The starting design is a 122-residue nanobody set against Ribonuclease P protein component 4 from Candidatus Micrarchaeota. No assay stands behind what follows: all structures and effects on binding are model predictions.

The target sequence, possibly a single domain, is: MDSRRKNIIKSSVSSSIEKLLNQSRTAYSDGNLTRSIRYVRMAFELLKKHKVKLPAELKNSFCRKCCLIWIPDKTLKIKFDTKNNCLRVVCNCGYSKRL

The starting nanobody is: DVQLVESGGGSVQAGGSLRLSCAASGRISSFFYMAWFRQAPGKEREFVVAIQISYGRASYADSVKGRFTISVDNAKDTVYLQMNSLKPEDTAVYYCAAIRPTPGGSGQIFYWGLGTQVTVSS

A model of the two together, with the target as the first chain:
């Protein structure tokens, strides 16, 4: 029962993180950058507090440095790193990571 | 593990259009990104565009932005590249790629197609 209850809690937190990131995307498209960033900060705080392991897709949804929601060609660019043969994301703030 | 087959290449005059297709042998929804690259004779392989499969959002190389459009047909497990306002500089072999994260998530695994030739004459 305890391990099942812990799994339900982590699943619920992961669902909350995903909902916050979706709300961030909506706020950004509505032109409300302040609210968009607030939603990402809330999602990032939940992730840190509960030590939730995000799938790679969600990890690439926002900037961990400036909390900007990542929308290709709007808030980030995808570039190819020829030296390391990998795709990278580059945030508008200048932060870069492997995709 | 997955096979990618490009088609739709050919010869056109400058200003013309072509539509490339990339058919996957497996479910494209299982990939992280799909992409188009190109390689002209004597040059390194160049990134053209990548699309995030789950959200359908794309990032283009500056040289093609506004002229090329990537799209996805999940039902056919096929990715398309609509190439408009073609220039002689677009002449290359175009390669489709599918990308998954490595186990553990620290790296990337690329699956490459065989390529299709695009030739743009002035």

Numbering runs sequentially along each chain, without an antibody scheme. The nanobody engages with its framework as well as its three CDR loops. Its Tyr33, Phe37, Phe47, Ala50, Ile99 and Phe110 cover a hydrophobic patch formed by the target's Ile78, Phe80, Cys86, Leu87 and Leu99. Alongside, the binder's Ser59, Tyr60, Asp62 and Lys65 make polar contacts around the target's Asp73 and Lys77, while its Phe32, Ser54 and Tyr55 meet the target helix carrying Glu57. Each candidate makes swaps in the working design, the best so far, and is compared with it.

## Candidate 1

Phe32Arg/Tyr33Arg/Tyr55Phe/Ser59Arg is classed as strongly affinity-reducing in the prediction. No reliable pose emerges. In CDR1, Phe32 lies against the target's Ala56, Glu57, Asn60 and Leu99, and Tyr33 against its Ile78 and Leu99. In CDR2, Tyr55 meets target Glu57 and Ser59 hydrogen-bonds to target Asp73. Arginines plausibly suit this partly greasy surface poorly, though no single swap can be blamed.

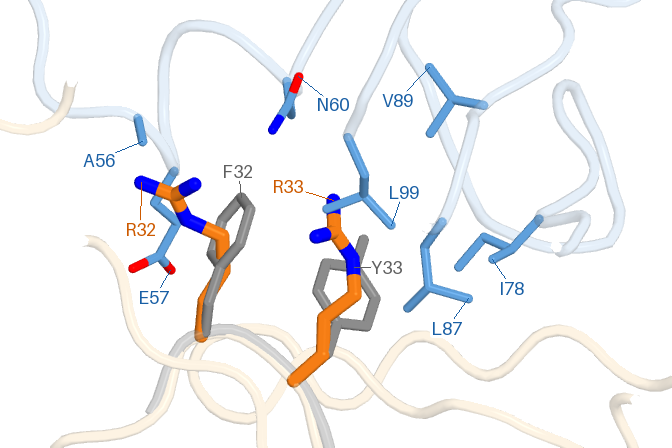
Phe32Arg and Tyr33Arg laid onto the earlier pose near target Glu57, Ile78 and Leu99, with old side chains gray, new ones orange and target residues blue. Only one of the repeated predictions is pictured each time, with dashes for its possible hydrogen bonds; the text follows the consensus of the predictions, so the two can differ.

## Candidate 2

As far as binding the target goes, Phe32His/Tyr55His/Pro101Leu/Thr102Gly is predicted to be beneficial. Both histidines only graze target Glu57, giving up the fuller contacts of the old rings. In CDR3, Leu101 reaches target Ala56 and Leu99, where proline made no lasting contact, while position 102 stays free. The binder's Gly104 also gains a backbone hydrogen bond to target Lys59. Leucine's hydrophobic contact is a likely contributor, but is not tested alone. All four swaps enter the working design.

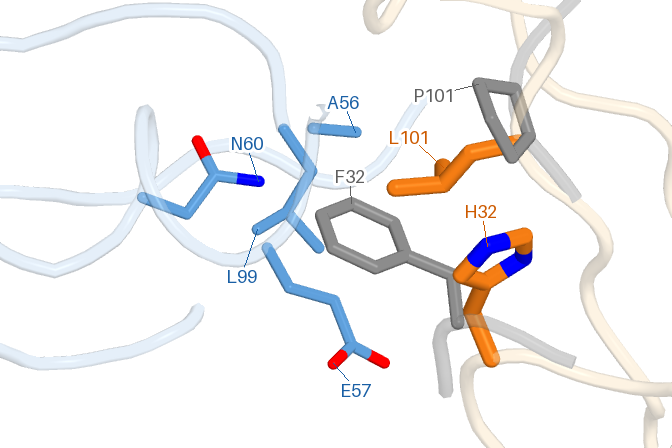
Phe32His and Pro101Leu with target Ala56, Glu57, Asn60 and Leu99.

## Candidate 3

The Ser59Glu variant is one to drop, with far weaker predicted binding. Serine hydrogen-bonds to target Asp73 and to the backbone of target Ile78, while also nestling against Ile78. Glutamate would bring a longer, negative side chain up to that aspartate, and the model finds no convincing placement for the binder.

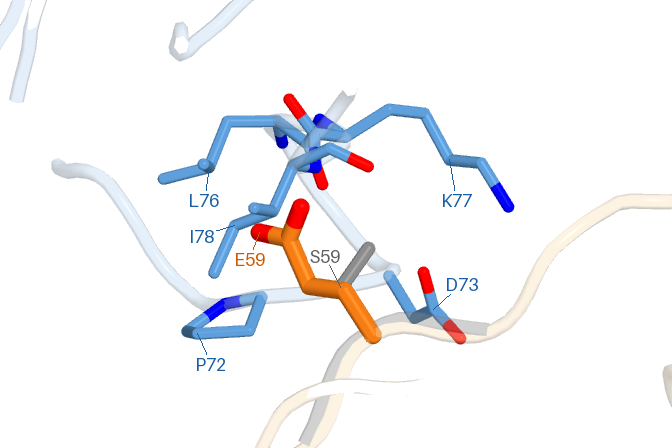
Ser59Glu laid onto the earlier pose beside target Asp73, Lys77 and Ile78.

## Candidate 4

Gly104Ser is classed by the model as affinity-enhancing. This CDR3 position makes the same backbone hydrogen bond to target Lys59 before and after, so the contacts do not explain the gain. Serine may restrain a loop that glycine leaves flexible. The working design takes Ser104.

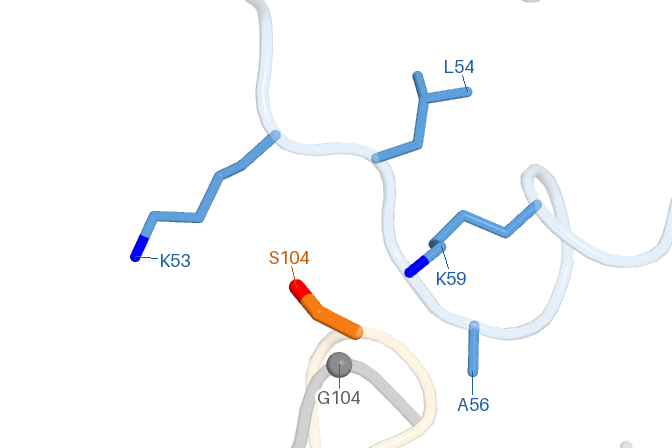
Gly104Ser with target Leu54, Ala56 and Lys59.

## Candidate 5

For target binding, Ser59Asn is predicted to be highly detrimental. The complex no longer takes a dependable shape. Asparagine is neutral and can hydrogen-bond, so charge alone cannot account for this position's sensitivity. The space between target Asp73 and Ile78 seems to call for serine's size and geometry.

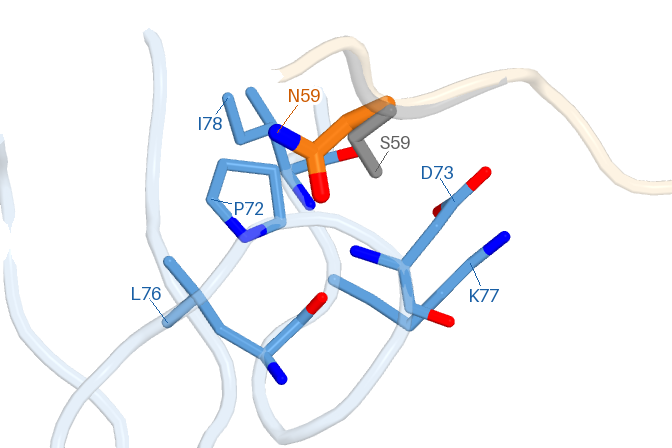
Ser59Asn laid onto the earlier pose beside target Asp73 and Ile78.

## Candidate 6

The His32Lys variant is a drop, expected to bind much worse. His32 only brushes target Glu57, and lysine might seem a natural partner for that acid, yet no trustworthy pose results. So light a contact does not explain the loss; perhaps a ring here helps support the binder's loops.

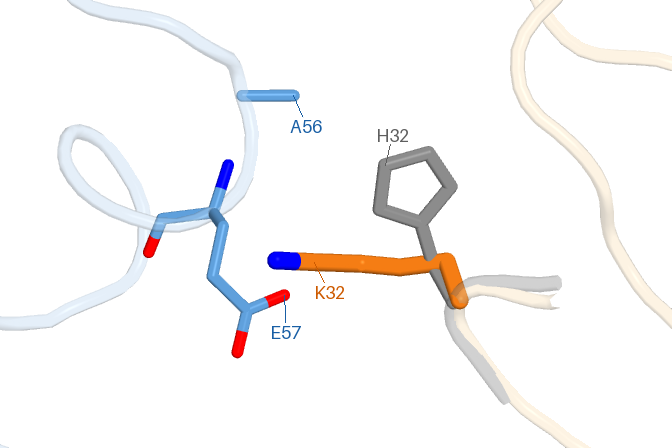
His32Lys laid onto the earlier pose near target Ala56 and Glu57.

## Candidate 7

Tyr33Leu is predicted to be strongly affinity-reducing. Tyrosine rests on target Ile78 and Leu99, whereas leucine merely skims target Leu87 and Leu99. The binder also loses Ala50's contact with target Ile78, Arg57's with target Ile71, and Lys65's salt bridge to target Asp73. Hydrophobicity alone is apparently insufficient without the ring's reach and breadth.

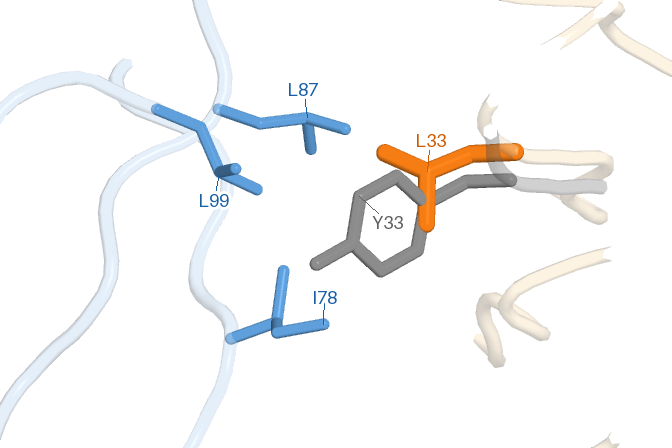
Tyr33Leu with target Ile78, Leu87 and Leu99.

## Candidate 8

Where binding is concerned, Arg57Glu/Ile99Arg is computed to be severely detrimental. The binder's Arg57, in CDR2, lies along target Ile71 and Pro72, and its Ile99, in CDR3, against target Leu87. The variant cannot be placed with confidence. An acid near target Asp73 or a charge in the hydrophobic patch could each be responsible.

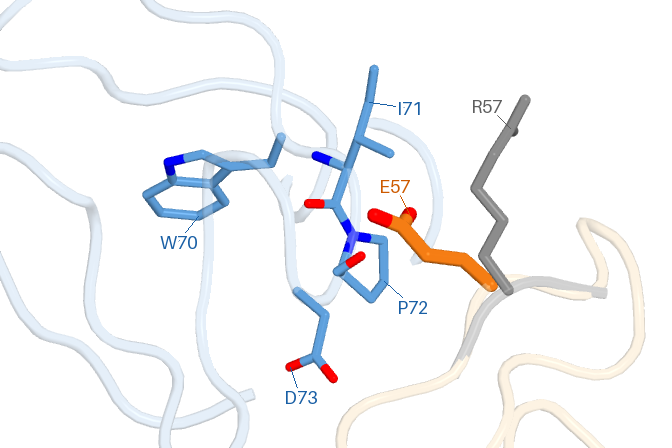
Arg57Glu laid onto the earlier pose near target Ile71, Pro72 and Asp73.

## Candidate 9

The His32Ala/Gln52Asp/His55Arg/Gly107Thr variant is dropped, as its predicted binding is far poorer. Positions 32 and 52 lose their faint touches on target Glu57, and 52 its touch on target Pro72; 107 remains out of contact. His55, which by now leans on target Arg25, gives way to an arginine that hydrogen-bonds to the backbone of target Glu57. The pose shifts, costing the binder Lys65's salt bridge, Arg57's contact with target Ile71 and Leu101's with target Ala56. The new bond apparently cannot compensate.

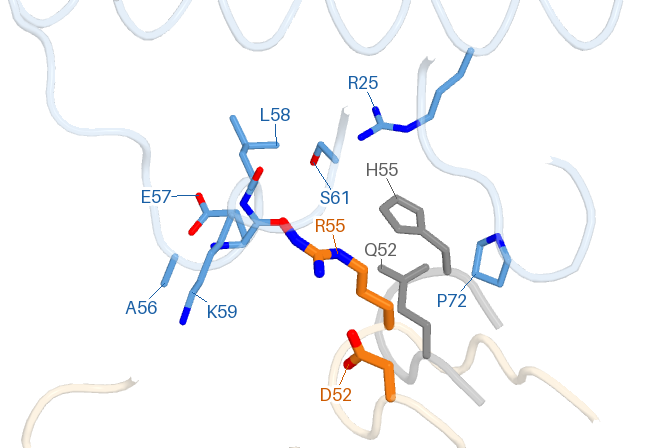
His55Arg and Gln52Asp with target Arg25, Glu57 and Pro72.

## Candidate 10

The model classes Gln108Val as sharply affinity-reducing. This CDR3 glutamine lies against target Cys86 and Leu87 and hydrogen-bonds to the backbone of target Leu87 and Leu99. Valine is shorter and has no polar group to make such bonds, which probably explains why no settled pose is found.

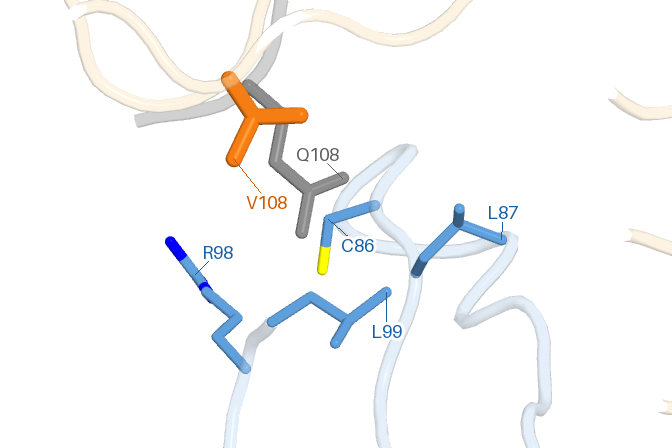
Gln108Val laid onto the earlier pose near target Cys86, Leu87 and Leu99.

## Candidate 11

In its effect on binding, Leu101Ile/Ser104Thr is predicted to be very detrimental. The pose changes: position 101 leaves target Ala56 and Leu99 for Pro72, and 104 trades its bond to target Lys59 for contact with Arg25. The binder's Arg57 also loses target Ile71. Both swaps look conservative, but each adds branching next to the backbone, which may reshape CDR3.

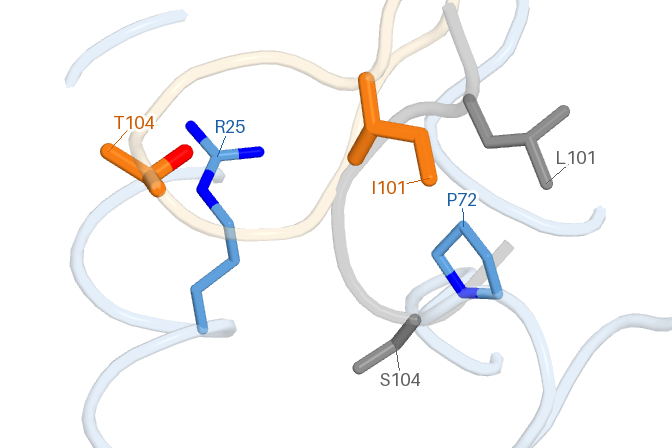
Leu101Ile and Ser104Thr with target Arg25 and Pro72, the old binder laid onto the new pose.

## Candidate 12

The Ala50Ile variant is not kept, since it is expected to bind worse. Isoleucine touches target Ile78 just as this CDR2 alanine does, and the binder's His32 settles closer to target Glu57. However, Tyr33 loses target Ile78, Arg57 loses target Ile71, and Lys65's salt bridge breaks. The added bulk seems to crowd out neighboring contacts.

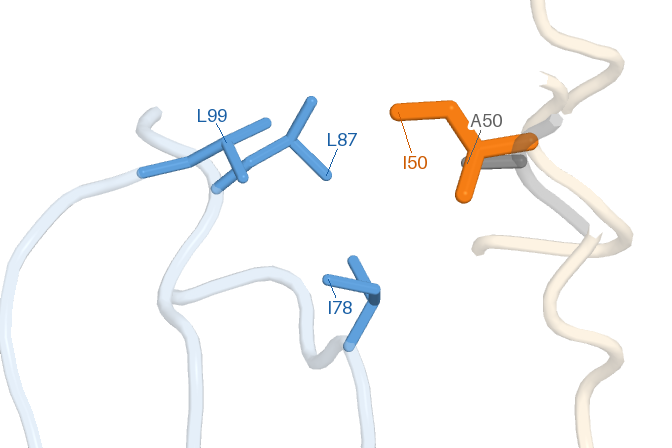
Ala50Ile with target Ile78, Leu87 and Leu99.

## Candidate 13

Arg57Asn/Ser106Arg is predicted to be affinity-enhancing. Asn57 retains the contacts with target Ile71 and Pro72 using a smaller, neutral side chain. In CDR3, Arg106 replaces a serine that had no stable contact and sits near target Lys59, a like charge that would ordinarily repel. The contacts offer no clear reason for the gain, and neither swap is isolated. Both join the working design.

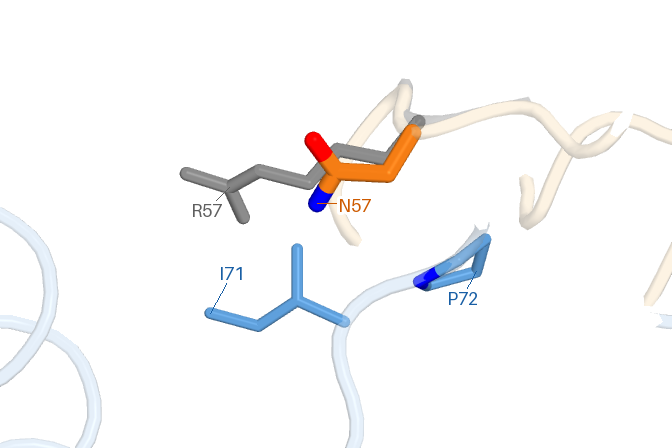
Arg57Asn with target Ile71 and Pro72.

## Candidate 14

As far as modelled binding goes, Ser59Ile is highly detrimental. Isoleucine contacts target Pro72 and Ile78 but forfeits serine's hydrogen bonds. The binder's Phe37 gains target Leu87 and its Glu44 bonds to target Thr82, while Tyr33 and Ala50 lose target Ile78 and Phe47 loses target Phe80. A larger residue here, even a hydrophobic one, appears to unseat the central packing.

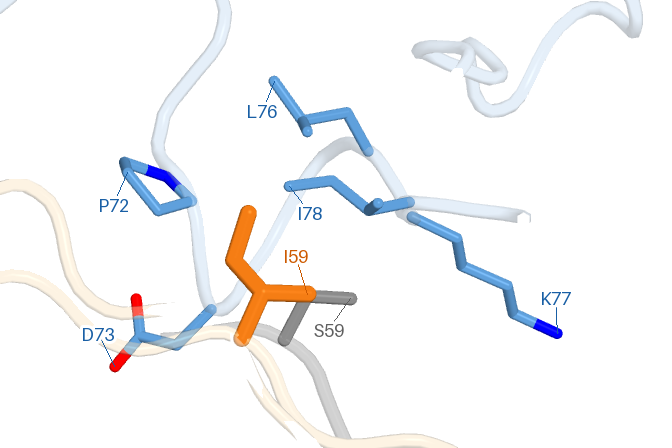
Ser59Ile with target Pro72, Asp73 and Ile78.

## Candidate 15

The Ala58Val variant is a drop, with much weaker binding predicted. Either side chain at this CDR2 position only grazes target Pro72 and Asp73. Elsewhere the binder's Glu44 bonds to target Thr82, but Ala50, His55 and Asn57 lose target Ile78, Arg25 and Ile71, respectively. Valine may disturb how CDR2 sits.

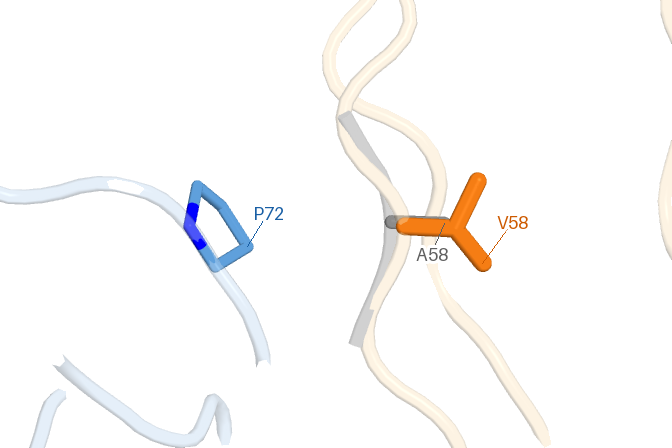
Ala58Val with target Pro72.

## Candidate 16

Gly102His/Ser104Met is classed as about affinity-neutral in the prediction. Histidine, like the glycine in the working design, only brushes target Ala56. Met104 loses the backbone bond to target Lys59 and finds no lasting replacement. That bond may be dispensable, unless the two swaps offset each other. The working design stays unchanged.

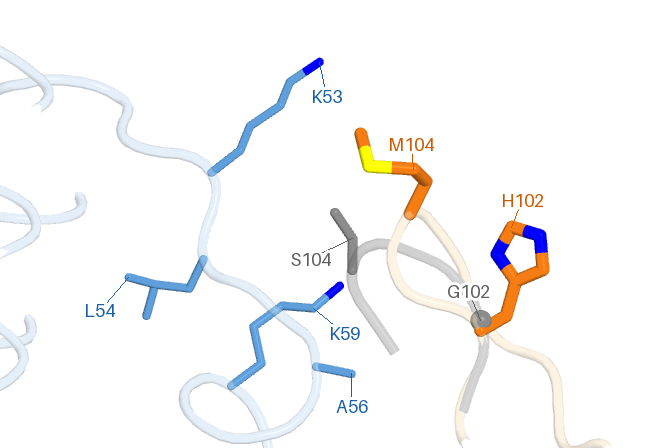
Ser104Met and Gly102His with target Ala56 and Lys59.

## Candidate 17

For binding the target, Ser54Gly/Leu101Asn/Ser104Val/Gly105Ser is expected to be strongly detrimental. Gly54 gives up the hydrogen bond to target Glu57, and Val104 the one to target Lys59. Asn101 exchanges hydrophobic contact with target Ala56 and Leu99 for a bond to Leu99's backbone, while position 105 drifts from grazing that pair to grazing target Arg98. The binder's Tyr33, His55 and Asn57 also lose contacts. The cost may be cumulative.

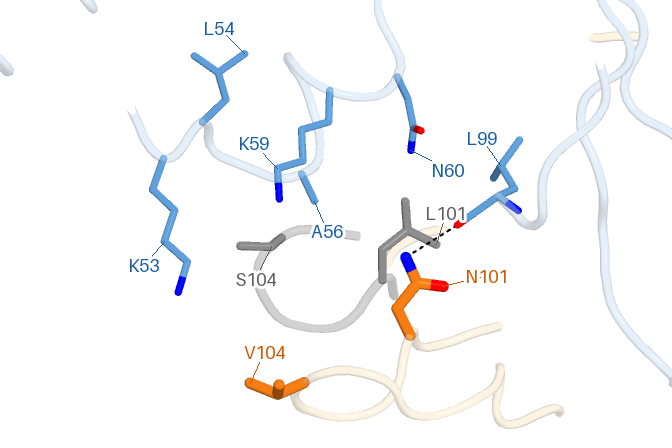
Leu101Asn and Ser104Val with target Ala56, Lys59 and Leu99.

## Candidate 18

The His55Gly/Ile99Ser variant is dropped, being predicted to bind far worse. The binder's His55 rests against target Arg25 and its Ile99 against target Leu87. Shrinking both would remove packing at separate sites, and the model yields no credible pose. Their individual shares are unknown.

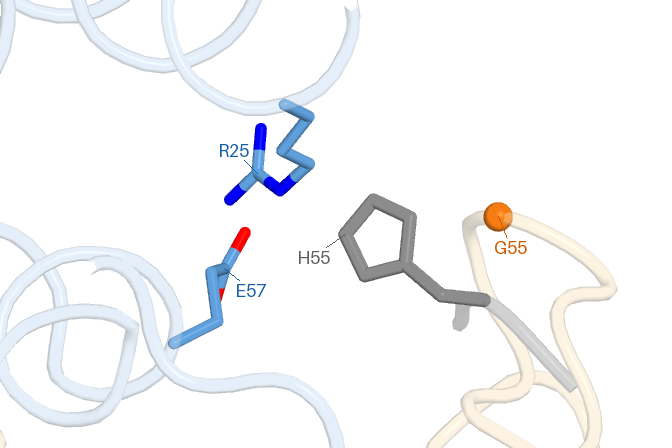
His55Gly laid onto the earlier pose near target Arg25 and Glu57.

## The final design

The best design overall is candidate 13, carrying Phe32His/Tyr55His/Arg57Asn/Pro101Leu/Thr102Gly/Gly104Ser/Ser106Arg. Its interface is modelled with confidence, and its predicted binding is far better than that of the start.

Its sequence is: DVQLVESGGGSVQAGGSLRLSCAASGRISSFHYMAWFRQAPGKEREFVVAIQISHGNASYADSVKGRFTISVDNAKDTVYLQMNSLKPEDTAVYYCAAIRLGPSGRGQIFYWGLGTQVTVSS

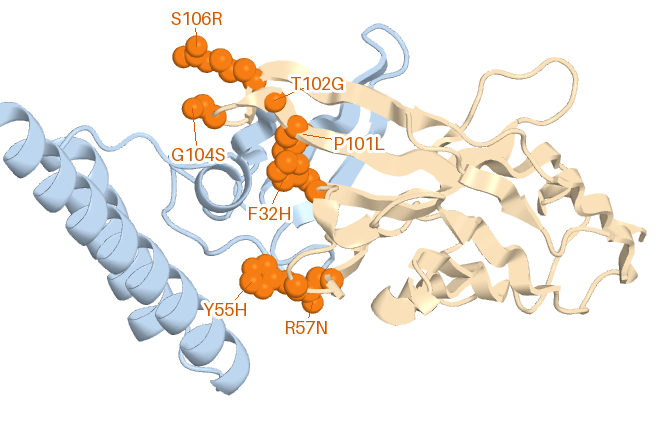
The whole final complex, with the target pale blue, the binder pale orange and side chains that differ from the start as orange spheres.

## What the target wants

The predictions favor close, uncharged cover for the target's Ile78, Phe80, Cys86, Leu87 and Leu99. On the binder, that means a broad ring at Tyr33, a small Ala50 and hydrophobic Ile99, alongside the untested Phe37, Phe47 and Phe110. Leu101 extends the cover to target Ala56.

They also favor precise polar partners: the binder's Ser59 between target Asp73 and Ile78, and its Gln108 reaching the target backbone at Leu87 and Leu99. The binder's Ser54 bond to target Glu57 and the salt bridges from Asp62 and Lys65 to target Lys77 and Asp73 persist, though none is tested alone.

The predicted gains come from the edges, with histidines at binder positions 32 and 55, Asn57, and a revised CDR3, where only Ser104 earns individual credit. The models argue against lysine at binder position 32, extra bulk at 50, 58 or 59, and plain aliphatic replacements for Tyr33 or Gln108. Charges in the hydrophobic patch and branching next to the backbone at 101 and 104 also look risky, though they appear only in combination.